# Designing a minibinder against Campylobacterota cytochrome C

The target was cytochrome C from Campylobacterota, possibly a single domain of it.

Target sequence: MKILLSILMAAMMSTSLFAADKLHKAQLQSDMRLMLNSLVDVQRAGFYNYKDGLLVSIKNLKAGLKSLKSTDAKSYLPKDHKNADRFAKKRVSMIEMYADDLSASVEDGNMDDAFDDFVLLQRQCTSCHIRLRKDF

Starting binder sequence: DERRRELKARLRSLYRQLRAARSEEEARQIQIEIDQIDVELLKSLPPPESEEEAEAREEAIEAIREMIEDLSQ

Every structure and every effect on binding described here was predicted by computation, not measured.

## Salt bridges and the methionine patch

The first mutant, K8R+D35E+E66K, ranked far lower than the starting design, which remained the reference. Originally, binder K8 lay against the target's Y98 and L120 and formed salt bridges with D101 and D117, while binder D35 and E66 paired with target K90 and R86, respectively. The mutant could not be placed reliably on the target. E66K may have caused repulsion with R86, but any of the substitutions could have contributed.

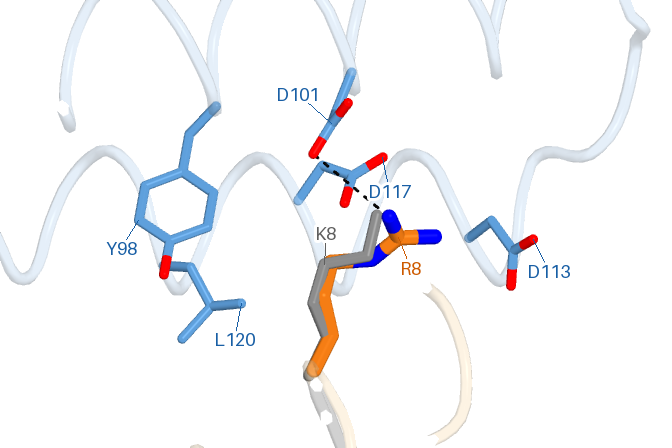
K8R near target Y98, D101, D117 and L120, with the old side chain in gray, the new one in orange and target residues in blue. The close-ups each come from a single predicted structure, whose polar contacts are dashed; some don't hold up in repeat predictions, and the text doesn't count them.

L41K+L42K was also expected to hurt badly. These leucines on binder helix 2 had covered a hydrophobic patch, L41 touching target M97 and Y98, and L42 touching M94 and M97. With lysines in their place, no dependable model of the complex emerged, plausibly because burying charges against nonpolar side chains is costly.

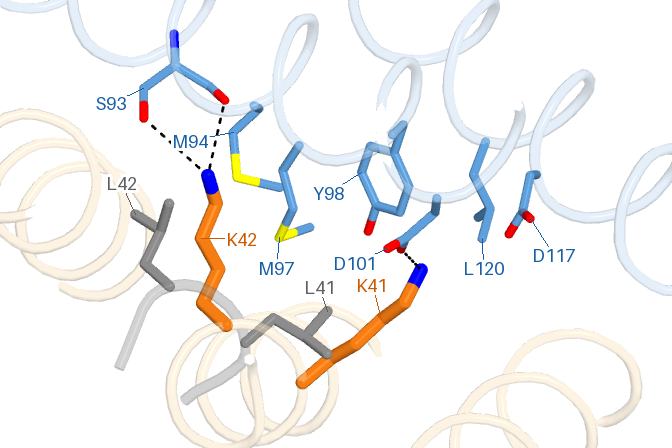
L41K+L42K and the target surface around M94, M97 and Y98.

L41M alone left the ranking essentially unchanged and was not kept. Methionine still rested on target M97 but no longer on Y98. Elsewhere, binder D38 lost its hydrogen bond to Y98, and binder D70 gained one to target N83. Position 41 apparently tolerated another hydrophobic side chain of similar size.

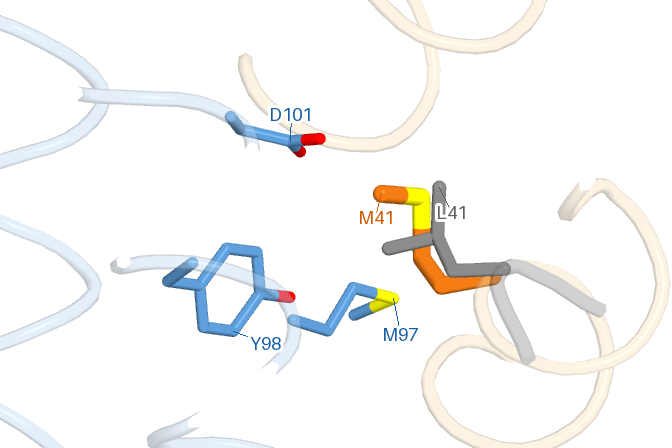
L41M beside target M97, Y98 and D101.

## Around target K90 and the outer contacts

With D35N, the modelled interaction got stronger, and this mutant became the reference. On helix 2, the aspartate's salt bridge to target K90 gave way to a hydrogen bond from asparagine. Since K90 already had an acidic partner in binder D38, a neutral amide may have preserved a useful polar contact while easing the crowding of negative charge.

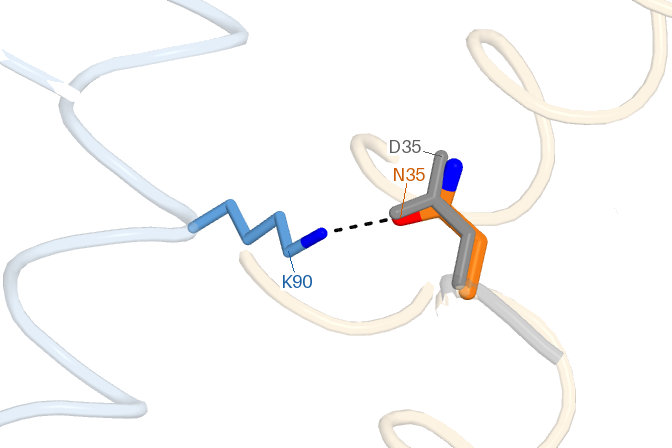
D35N next to target K90.

R4M+R5V+A63L was far inferior by the score. On binder helix 1, R4 and R5 had formed salt bridges with target D101 and D113, and on helix 3 the small A63 had sat against target R86. The mutant's position on the target was too uncertain to interpret. Losing the charge pairs and crowding R86 with leucine were both plausible causes.

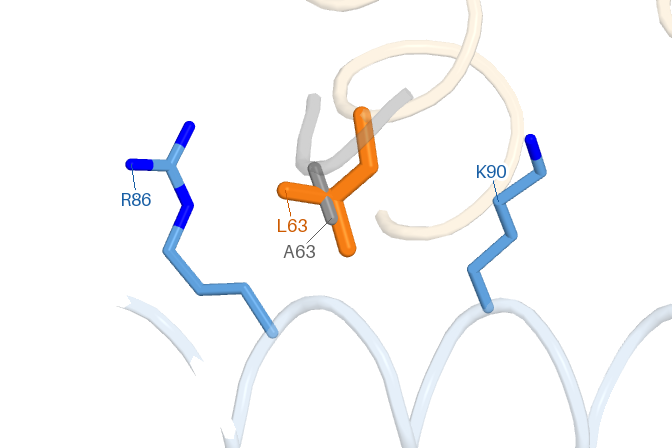
A63L alongside target R86 and K90.

R5K+E59S ranked lower than the reference. Lysine kept the salt bridge to target D113, and serine at binder position 59 only grazed target K89, as the glutamate did in this reference. Binder Y15 even gained a hydrogen bond to target Q124, so the contacts offered no clear reason for the decline.

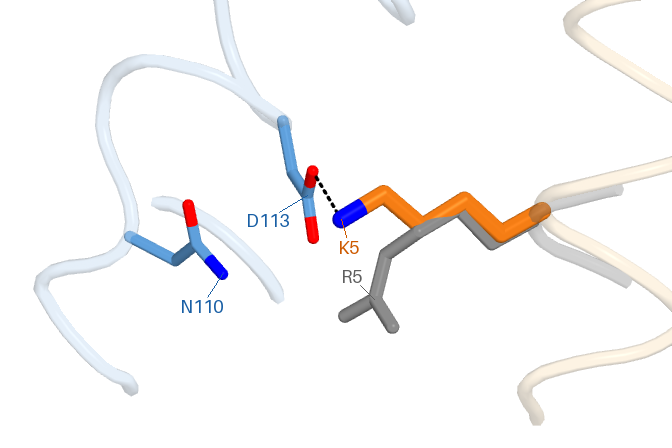
R5K with target N110 and D113.

The modelled interaction became much weaker with N35Q+L41E. Glutamine maintained the hydrogen bond to target K90, and glutamate still lay on target M97 and Y98, adding a hydrogen bond to the tyrosine. That bond may not have repaid the cost of putting a charge on the hydrophobic patch. Contacts shifted on helix 3 as well, where target R86 lost binder M67 and D70 and paired with binder E62.

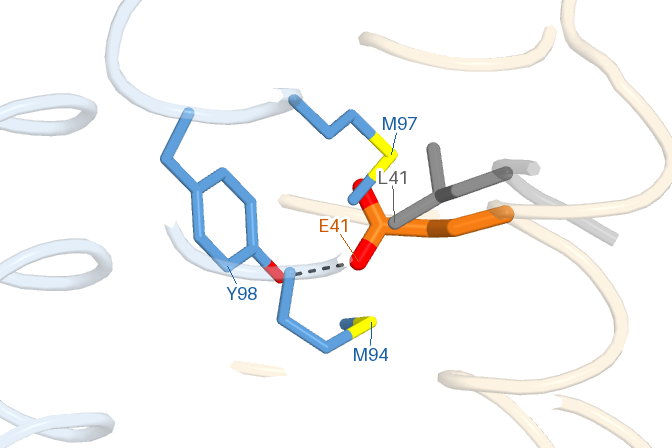
L41E among target M94, M97 and Y98.

L11A+I64M was superior by the score, and both substitutions were carried forward. Binder position 11 made only glancing contact with target Y98 and L120, before and after. On helix 3, methionine kept the isoleucine's contact with target K90 and also reached M94, while binder Y15 gained hydrogen bonds to target R91 and Q124. Either the longer reach at 64 or a resettling of helix 1 around the smaller alanine could have been responsible.

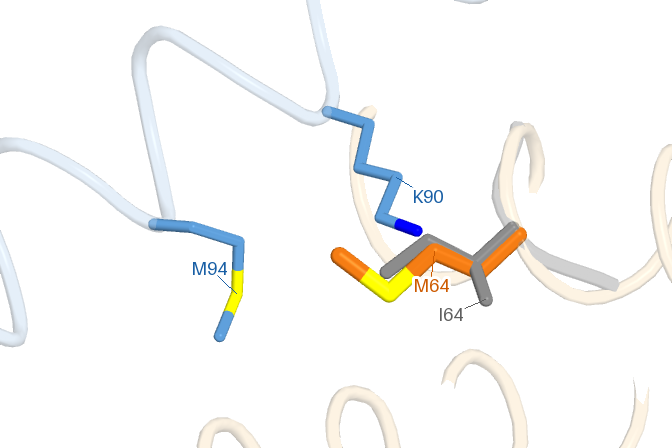
I64M beside target K90 and M94.

## The aspartate cluster and neighbouring Y98

K8H+E59S+E66D ranked far below the new reference and gave no trustworthy binding arrangement. Histidine is shorter than lysine and mostly neutral, so it probably could not reproduce binder K8's salt bridges to target D101 and D117. Shortening binder E66 might also have disturbed its pairing with target R86, whereas binder E59 had hardly engaged target K89.

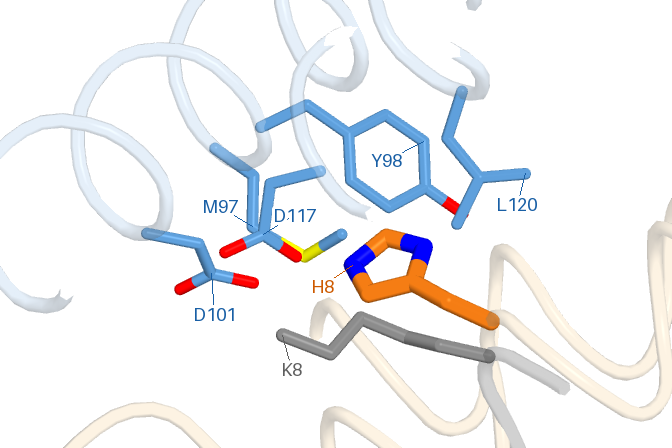
K8H, overlaid on the reference's pose, near target Y98, D101, D117 and L120.

L41F+E59D+M64F was expected to hurt severely. In the reference, binder L41 fitted against target M97 and Y98, binder M64 met K90 and M94, and binder E59 only brushed K89. The mutant yielded no reliable complex. Rigid aromatic rings may have been too bulky for those packing sites, though neither was tested alone.

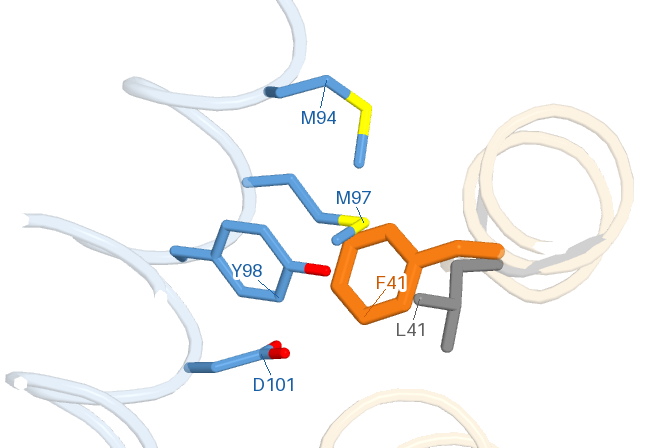
L41F, superimposed on the reference's pose, with target M94, M97, Y98 and D101.

K8A+R12I made the modelled interaction much weaker. Alanine gave up the salt bridges to target D101 and D117 and the contact with Y98, and scarcely reached L120. Isoleucine still touched target D116 and L120, but lacked the arginine's salt bridge to D116 and its contact with V119. Binder R5 picked up D117, while binder Y15 lost its hydrogen bond to target R91. This surface seemed to suit long basic side chains, whose stems cover nonpolar residues while their tips reach the aspartates.

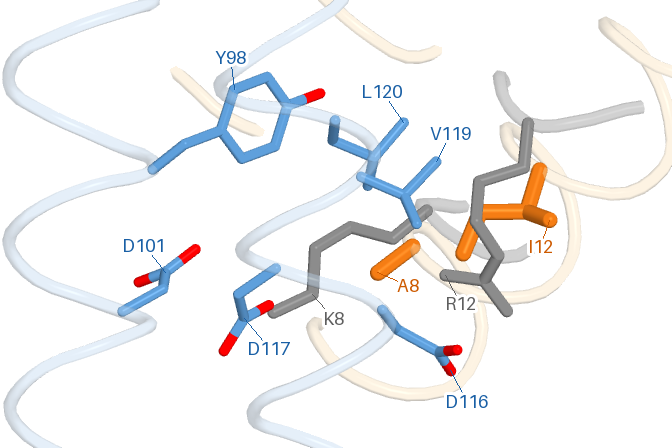
K8A+R12I with target Y98, D101, D116, D117, V119 and L120.

## The binder's outer surface and the interface rim

A27R+Q29R+E55K ranked higher and became the reference. Binder positions 27 and 29 on helix 2 and 55 on helix 3 had no persistent contact with the target in either design, so direct contacts did not explain the gain. The substitutions made an acidic binder less negative, which might have altered long-range electrostatics or the stability of its helices.

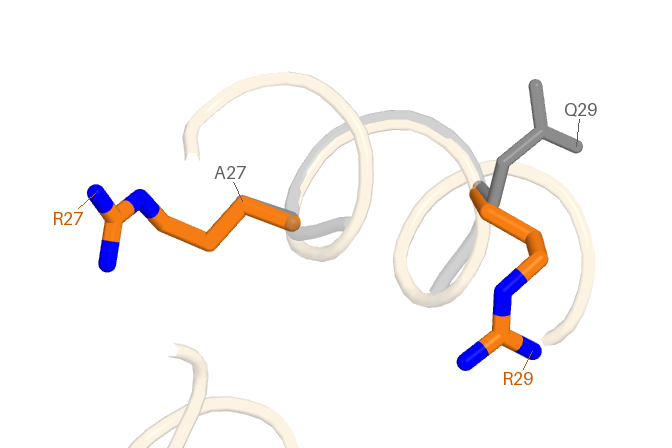
A27R and Q29R, with no target residue near enough to be drawn.

L45F+A63G proved far inferior by the score. In the binder's loop, phenylalanine kept the leucine's contact with target M97 and added D100, but glycine largely gave up the alanine's packing against target R86. Binder N35 and D38 lost their polar links to target K90, with D38 turning to target R91, and binder Y15 lost its hydrogen bond to R91. A bulkier loop residue, a more flexible helix 3, or both may have unsettled this network.

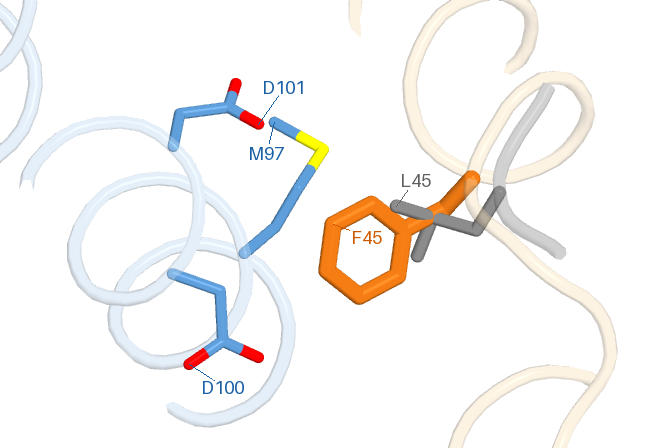
L45F near target M97, D100 and D101.

## Target R86 and the M94–M97 surface

D38T+A63K also ranked far lower, and its placement on the target was unresolved. Binder D38 had paired with target K90 and leaned on M94, and neutral threonine could not supply that salt bridge. Lysine at binder position 63 would also have brought bulk and positive charge close to target R86. The effects of the two substitutions could not be separated.

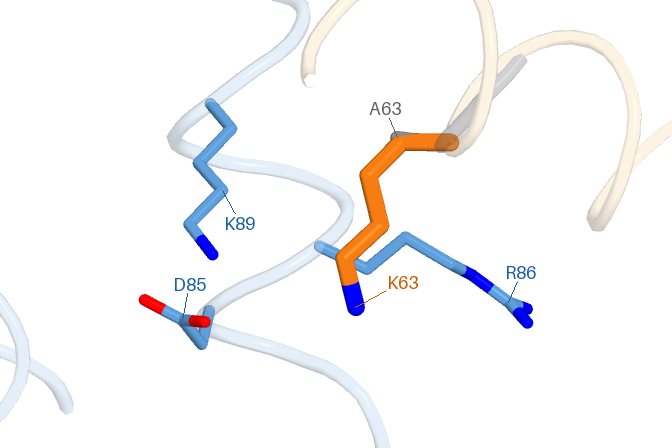
A63K, laid onto the reference's pose, beside target D85, R86 and K89.

L42D by itself weakened the modelled interaction greatly. The leucine had nestled among target S93, M94 and M97, whereas aspartate made only marginal contact with M97. Farther away, binder R12 lost target V119, and target R86 exchanged binder M67 and D70 for E62. As a single substitution, this was the clearest evidence that the methionine patch favored a hydrophobic partner over a short, charged one.

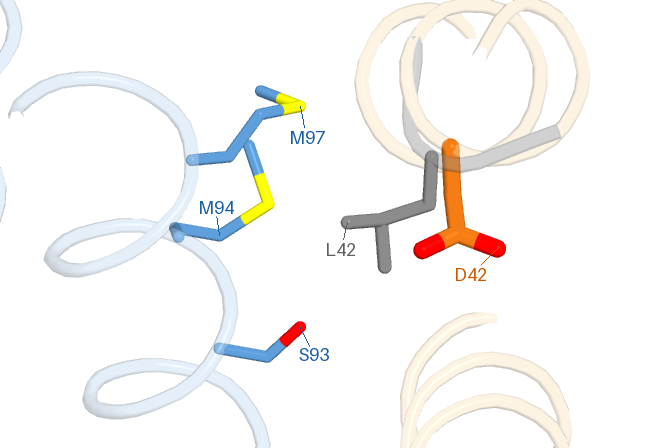
L42D facing target S93, M94 and M97.

## Packing beside target D101 and K90

R4Y+A56N was inferior by the score. Tyrosine replaced the arginine's salt bridge to target D101 with a hydrogen bond and lay against D101 and M97, while binder position 56 continued merely to skim target S93. Binder R12, L41 and L42 lost their contacts with target V119, Y98 and M97, respectively. The ring may have gained its place at the expense of existing packing.

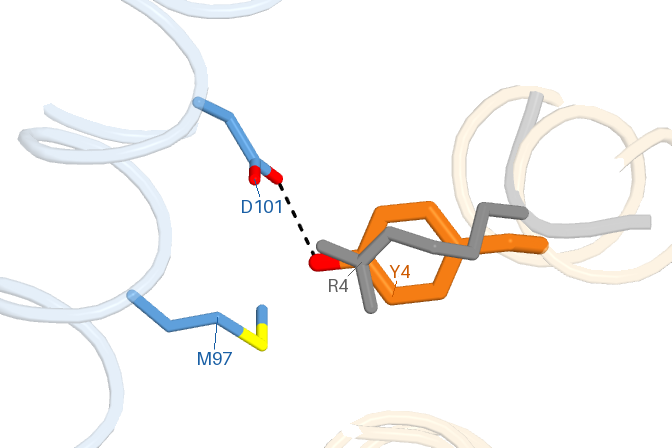
R4Y next to target M97 and D101.

M64I, a return to the original residue, ranked about level with the reference, so methionine stayed. Isoleucine touched target K90 but not M94, suggesting that the extra reach mattered little. This hinted that L11A had contributed to the earlier gain from L11A+I64M, although it was never tested alone and the binder had changed since.

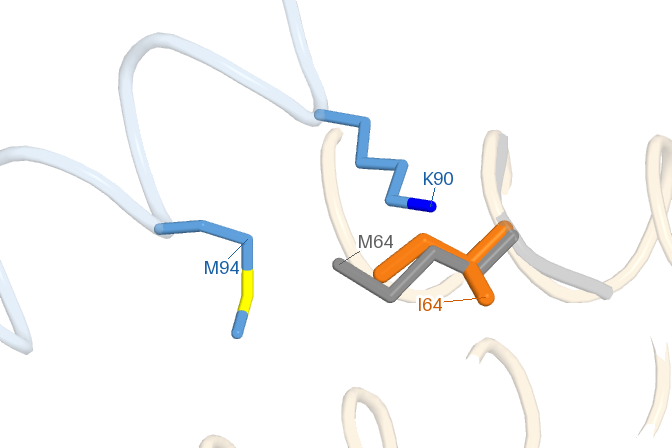
M64I with target K90 and M94.

## The interface as a whole

The best design was the reference established by A27R+Q29R+E55K. In all it carried L11A+A27R+Q29R+D35N+E55K+I64M, ranked far higher than the starting design and had a confidently predicted interface.

Final binder sequence: DERRRELKARARSLYRQLRAARSEEERRRIQIEINQIDVELLKSLPPPESEEEAKAREEAIEAMREMIEDLSQ

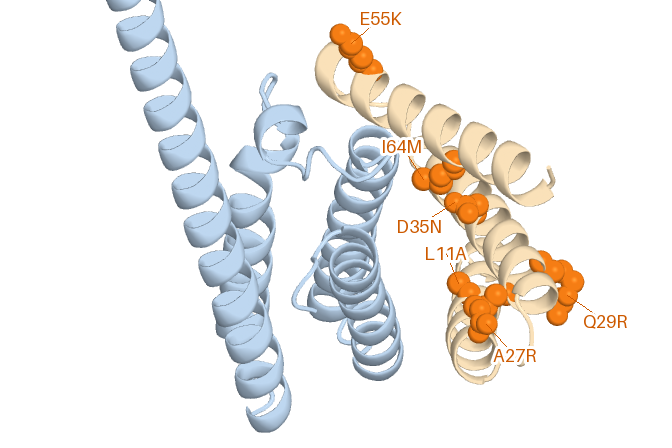
The whole final complex, with the target in pale blue, the binder in pale orange and side chains that differ from the start as orange spheres.

The predictions favored a hydrophobic centre flanked by complementary charges. At the centre, binder L41, L42 and L45 covered the target's M94, M97 and Y98, and methionine was an acceptable alternative at 41. Either methionine or isoleucine served at nearby position 64.

On helix 1, the favored designs kept long basic side chains at 4, 5, 8 and 12, facing target D101, D113, D116 and D117. Binder Y15 added packing on target L120 and R123 and hydrogen bonds to R91 and Q124. On the other flank, target K90 was best matched by neutral asparagine at 35 alongside aspartate at 38. Target R86 was met by the binder's small A63, hydrophobic M67 and acidic E66 and D70, with binder E59 an intermittent partner for target K89. Apart from the choice at 35, these flanking preferences rested on modelled contacts or combined substitutions, and so were less certain.

Above all, the predictions argued against charge on the methionine patch, at binder position 42 and probably 41. More tentatively, they disfavored removing the basic residues of helix 1, replacing alanine at 63, giving up the acids at 38 and 66, and introducing aromatic rings at 4, 41, 45 or 64.